# Designing a nanobody against bacterial acyl carrier protein

Target, acyl carrier protein: MNAKTPPPTDEELLQGIAEVARQHLDFDGELTMDTPLIEAMKLDSLRLLTLVVELEDRFLVCLEEGDEDGVETVGDLVAVLRSRLA

Starting nanobody (both chains are numbered sequentially): QVQLVESGGGLVQPGGRLRLSCAASGFPFDIALLQWYRQSPGTERELVAAIAARGGRSDYGDSVKGRFTISRDNAKTTVYLEMNSLKPEDTATYYCSASVRGVKYWGRGTQVTVSS

Modelled complex:
Amino acid sequence: MNAKTPPPTDEELLQGIAEVARQHLDFDGELTMDTPLIEAMKLDSLRLLTLVVELEDRFLVCLEEGDEDGVETVGDLVAVLRSRLA
Amino acid sequence: QVQLVESGGGLVQPGGRLRLSCAASGFPFDIALLQWYRQSPGTERELVAAIAARGGRSDYGDSVKGRFTISRDNAKTTVYLEMNSLKPEDTATYYCSASVRGVKYWGRGTQVTVSS
């Protein structure tokens, strides 16, 4: 991590997830760390792939196979993103 | 300068097949998320298939899963949609789309008509 740019906060990661969902999945609600991803964003496998790829692009991370396993809430997704940013 | 040009559409009978191509230029194709959408008059645009740049990750909408295959050729900067077992409800304008760094680009579309 370059010391000149601090890592994103949880709030910044949450905002980024919300922006991607709004822009690419037509999501128009509010997100909290407890929001259930699948139900709130009406995710099927195709929409999940879209979400993951757009988040990789937005945060300049590479999510590895299996990173999405056990991700149920927005907070779980934030944690995965942060683990790849560290 | 960005161009996405779809081709390969046409009129086909139920049960038939078509292969759509989308020739791309003017953006970094090898890092793009590539998608096919379709739209019939009076309906909302439907995401049909997607293929990511990394890892060959691809997936399909439930209505076409098992019948359609998306693929990409980075050397030719072209994305394809192989459509098999076509049904009248597949009749639509098909659009190629590319997403790069949060910016989404669209082609002009190619018409697919499935009619007996």

All structures and binding outcomes here are computed predictions, not measurements.

## CDR2 and the neighboring loops

Mutant 1. What happens when the binder changes arginine 57 to tyrosine, aspartate 59 to valine and glycine 102 to serine?

Result: It ranks far lower than its parent, the starting design, and has no reliable pose. In the parent, Arg57 forms a salt bridge with target Glu56 and rests against Leu49. Asp59 hydrogen-bonds to target Ser45 and the Leu46 backbone, and the Gly102 backbone bonds to target Gln23 and Asp57. Tyrosine lacks the charge and valine the polar atoms, so either loss could matter.

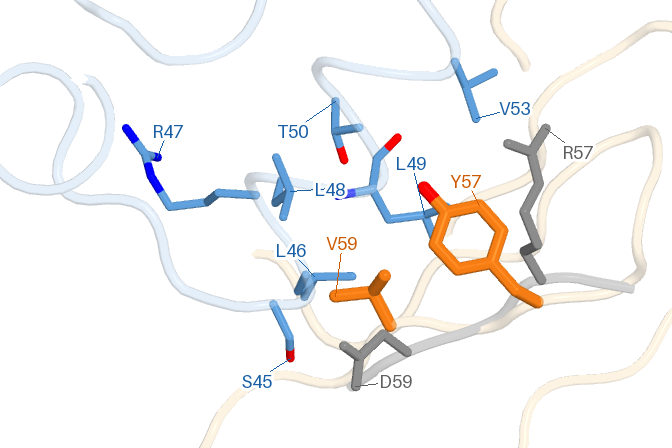
Tyr57 and Val59 overlaid on the parent's pose near target Ser45, Leu46 and Leu49, with old side chains gray, new ones orange and target residues blue. Throughout, dashed lines are the polar contacts of just the one model drawn; the discussion ignores those that don't recur across predictions.

Mutant 2. How does the binder fare with leucine 33 to tyrosine, arginine 57 to phenylalanine and serine 99 to histidine?

Result: The calculation strongly disfavors it and finds no dependable pose. Parent Leu33 lies against target Val53 and Glu54, and Ser99 hydrogen-bonds to Glu54. Larger rings may crowd this helix, while Phe57 cannot form the salt bridge.

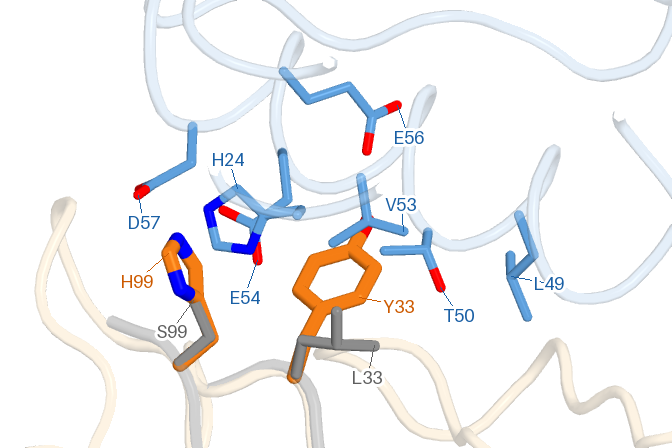
Tyr33 and His99 overlaid on the parent's pose near target Val53 and Glu54.

Mutant 3. What follows from alanine 50 to arginine, valine 100 to isoleucine and glycine 102 to isoleucine?

Result: It scores far below the parent, with uncertain placement. Binder Ala50 only grazes target Leu46 and Leu49, and Val100 grazes Asp57. A charge beside those leucines may be costly, and branched Ile102 could disturb the loop's backbone bonds.

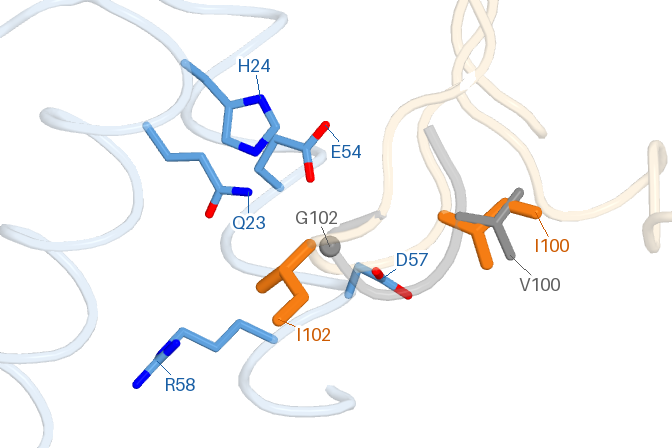
Ile100 and Ile102 overlaid on the parent's pose near target Gln23, Asp57 and Arg58.

Mutant 4. What about alanine 53 to serine, glycine 56 to aspartate and serine 58 to lysine?

Result: This mutant ranks worse and lacks a trustworthy pose. Of these binder positions, only Ser58 reaches the target, brushing Leu49, so the contacts do not explain the drop.

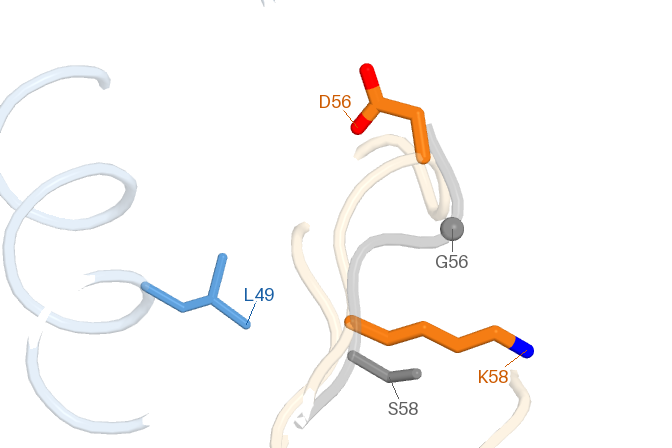
Asp56 and Lys58 with target Leu49.

## The contacts around target Ser45 and Glu54

Mutant 5. What is the effect of glutamine 35 to asparagine, aspartate 59 to tryptophan and serine 99 to asparagine?

Result: Binding is predicted to weaken greatly, and the pose is unresolved. These binder positions all supply hydrogen bonds in the parent, to target Thr50, Ser45 and Glu54 respectively. The asparagines change the reach of the polar groups, and tryptophan cannot accept a bond as aspartate does.

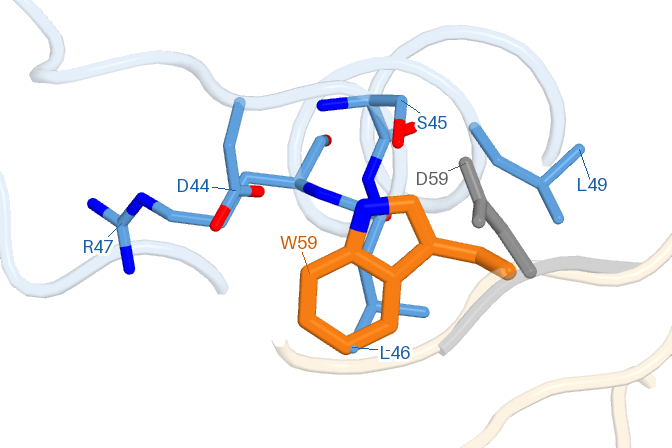
Trp59 overlaid on the parent's pose near target Ser45 and Leu46.

Mutant 6. How do leucine 33 to tryptophan and aspartate 59 to isoleucine compare with the parent?

Result: The pair ranks far lower, with no settled pose. Trp33 may be too large beside target Val53 and Glu54. Ile59 could pack against target Leu46, but its side chain cannot hydrogen-bond to Ser45.

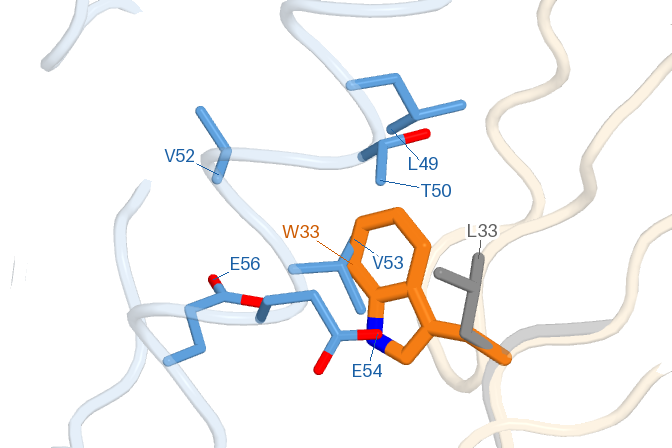
Trp33 overlaid on the parent's pose near target Val53 and Glu54.

Mutant 7. What does aspartate 59 to histidine do alone?

Result: The calculation disfavors it, and the pose becomes uncertain. This isolates binder position 59. Histidine is polar too, so the site at target Ser45 and Leu46 probably prefers aspartate's compact shape or negative charge.

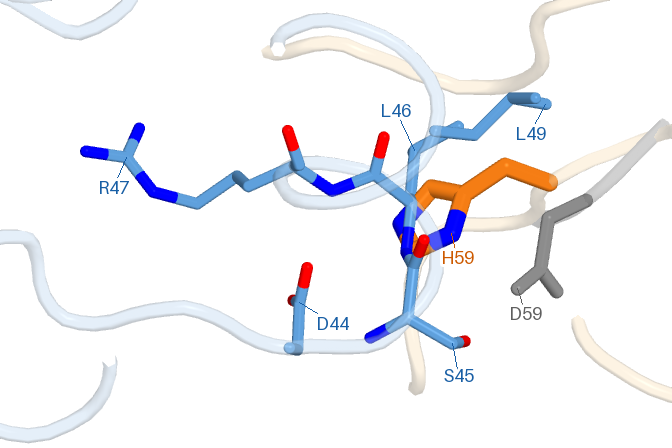
His59 overlaid on the parent's pose near target Ser45 and Leu46.

Mutant 8. What comes of leucine 33 to tyrosine with serine 99 to proline?

Result: It scores below the parent and has no reliable placement. Proline removes the hydroxyl that bonds to target Glu54, and Tyr33 adds bulk beside Val53. Either could be responsible, and the starting design remains the parent.

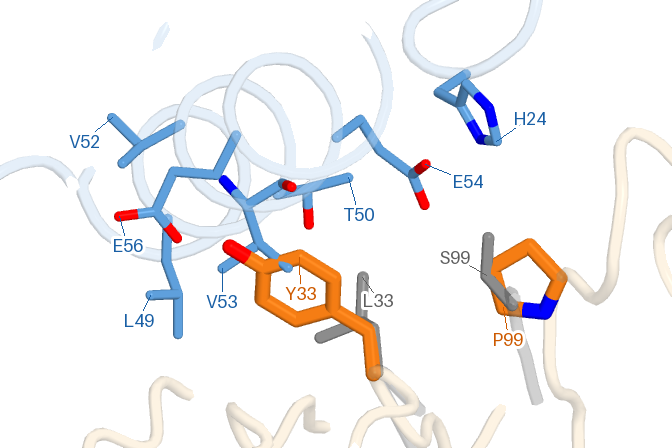
Tyr33 and Pro99 overlaid on the parent's pose near target Val53 and Glu54.

## CDR2 beside target Leu49

Mutant 9. What does serine 58 to tryptophan do alone?

Result: It ranks far higher and becomes the new parent. Binder Trp58 only brushes target Leu49, as serine did, so the contacts do not account for the gain. The ring might steady CDR2, but that is conjecture.

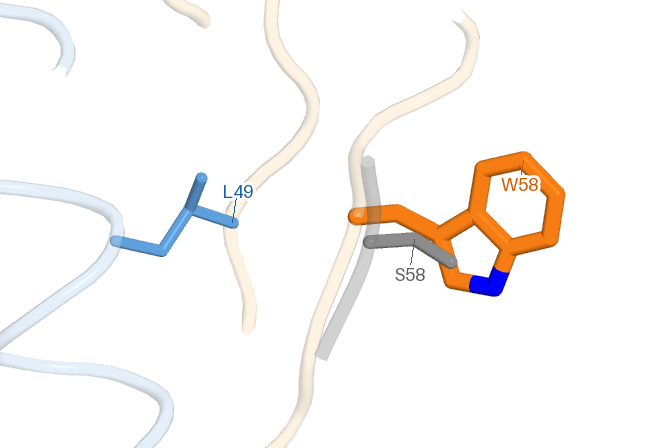
Trp58 with target Leu49.

Mutant 10. How does this parent respond to arginine 57 to tyrosine and aspartate 59 to methionine?

Result: The mutant ranks far worse, without a dependable pose. The new side chains could pack against the target's leucines, but neither the salt bridge to Glu56 nor aspartate's bond to Ser45 can remain.

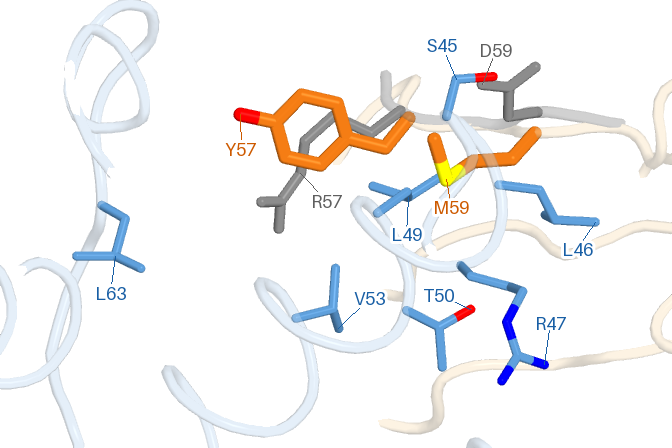
Tyr57 and Met59 overlaid on the parent's pose near target Ser45, Leu46 and Leu49.

Mutant 11. What about arginine 57 to valine, arginine 101 to lysine and valine 103 to tyrosine?

Result: Predicted binding is much weaker, and placement is uncertain. Binder Arg101 bonds to target Asp57 through its backbone, which lysine shares, and Val103 merely grazes Gln23. Losing Arg57's salt bridge is the likeliest cause, though it is not isolated.

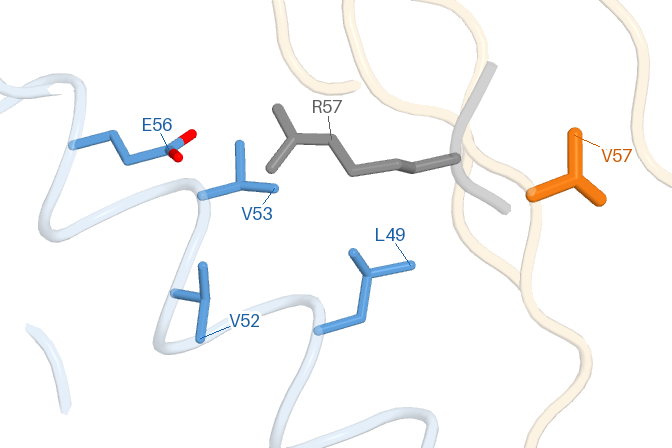
Val57 overlaid on the parent's pose near target Leu49 and Glu56.

Mutant 12. What follows from arginine 57 to threonine and tryptophan 58 to tyrosine?

Result: It scores far below the parent, with an unresolved pose. Threonine is short and uncharged, a poor match for target Glu56. Tyr58 may also forfeit whatever tryptophan contributed.

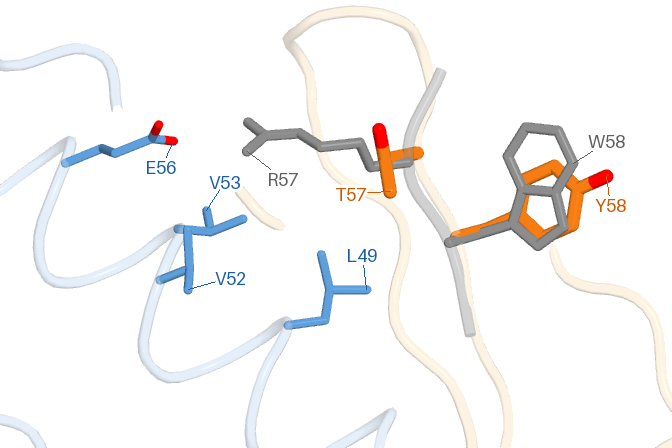
Thr57 and Tyr58 with target Leu49 and Glu56.

## The target's helical face

Mutant 13. What happens with arginine 54 to threonine, glycine 102 to leucine and lysine 104 to leucine?

Result: It ranks lower. Binder position 54 loses its salt bridge to target Glu56 and its packing against Cys62. Leu102 rests on target Asp57 and Arg58, and its backbone bond shifts from Asp57 to Gln23. Leu104 lies against target Gln23 and His24 but lacks lysine's hydrogen bond to His24. The added packing apparently does not repay the polar losses.

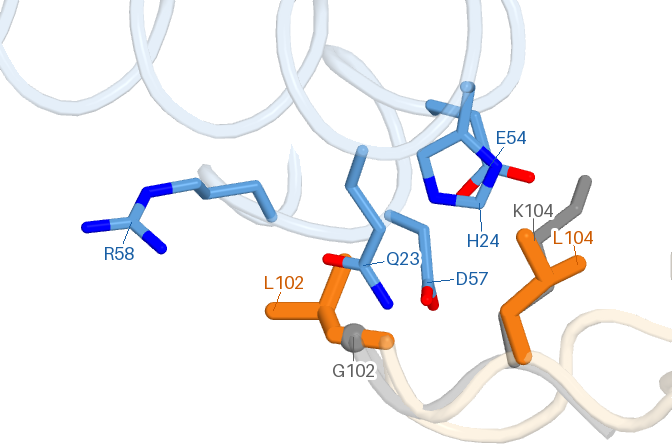
Leu102 and Leu104 with target Gln23, His24, Asp57 and Arg58.

Mutant 14. How does the binder fare with alanine 50 to serine, arginine 57 to histidine and glycine 102 to lysine?

Result: The calculation strongly disfavors it and gives no trustworthy pose. Histidine is shorter than arginine and mostly neutral, so it probably cannot hold target Glu56. Ser50 adds polarity beside the target's leucines, and Lys102 may repel target Arg58.

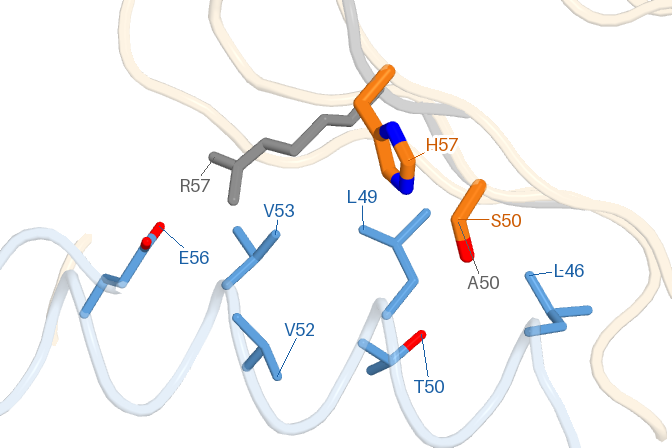
Ser50 and His57 overlaid on the parent's pose near target Leu46, Leu49 and Glu56.

Mutant 15. What is the effect of leucine 33 to asparagine and glutamine 35 to threonine?

Result: Binding is predicted to strengthen greatly, and both substitutions join Trp58 in the new parent. Asn33 keeps leucine's packing against target Val53 and Glu54 and adds a hydrogen bond to the Val53 backbone. Thr35 gives up glutamine's bond to target Thr50, which binder Leu47 now contacts. Shrinking position 35 may allow a closer fit, but the two effects cannot be separated.

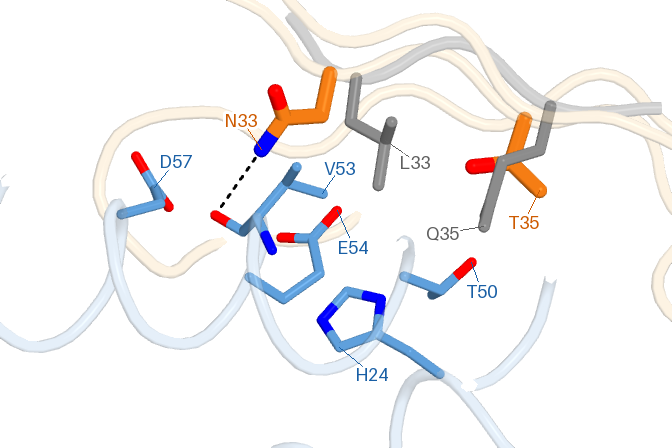
Asn33 and Thr35 with target Thr50, Val53 and Glu54.

Mutant 16. What comes of alanine 50 to phenylalanine, arginine 101 to serine and glycine 102 to aspartate?

Result: It ranks higher, and all three substitutions are carried forward. Phe50 packs against target Leu49, Thr50 and Val53, a largely nonpolar patch that alanine hardly reached. Binder positions 101 and 102 lose their backbone bonds to target Asp57, while Asp102 settles against Arg58, where its opposite charge may help. Binder Asn33 leaves Val53 and hydrogen-bonds to target Glu54 and Asp57.

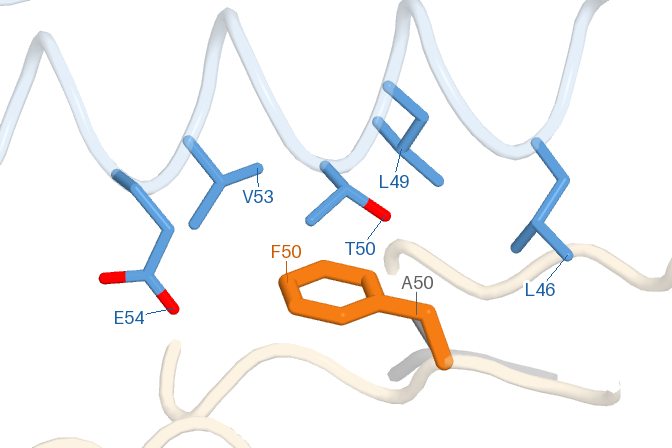
Phe50 with target Leu49, Thr50 and Val53.

Mutant 17. What happens with phenylalanine 50 to alanine and tryptophan 58 to lysine?

Result: It scores far below the parent, which is retained. Neither new side chain keeps a steady target contact. Binder Leu47 also loses target Leu25, although Arg54 gains packing against Cys62. The drop fits a role for both aromatic residues without showing which matters more.

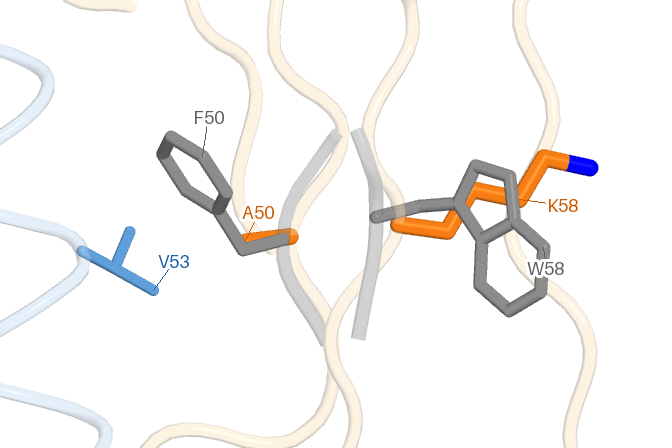
Ala50 and Lys58 near target Val53, with the parent overlaid on the mutant's pose.

## What this target wants

The best design overall is mutant 16, which ranks far above the start and has a confidently predicted interface.

Final sequence: QVQLVESGGGLVQPGGRLRLSCAASGFPFDIANLTWYRQSPGTERELVAFIAARGGRWDYGDSVKGRFTISRDNAKTTVYLEMNSLKPEDTATYYCSASVSDVKYWGRGTQVTVSS

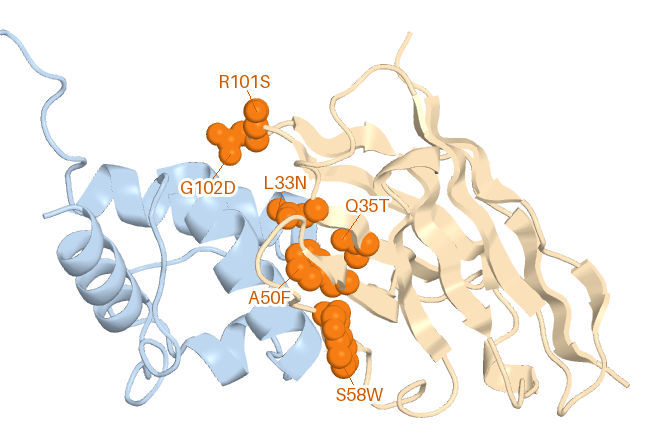
The final complex, with the target pale blue, the binder pale orange and side chains that differ from the start as orange spheres.

The predictions favor a hydrophobic center ringed by polar contacts. Binder Phe50, Leu47 and Ala52 cover target Leu25, Leu46, Leu49, Thr50 and Val53. Trp58 is the only substitution favored in isolation, though its contacts do not reveal why.

Around this center, the calculations favor a long, positive side chain at binder position 57 for target Glu56, and aspartate at 59 for Ser45. Compact polar residues, Asn33 and Ser99, suit target Glu54, with Asn33 also reaching Asp57. Binder Lys104 bonds to target His24, and Asp102 meets Arg58. The framework contributes too: Tyr37 bonds to the target's His24 backbone, Arg45 pairs with Asp26, and Lys65 bonds to Ser45. Binder Asp62 sits near the like-charged target Asp44, a possible liability that remains untested.

The predictions argue against replacing binder Arg57, Asp59 or Ser99, and against aromatic rings at position 33. Every such mutant ranks lower, although only aspartate 59 to histidine is tested alone.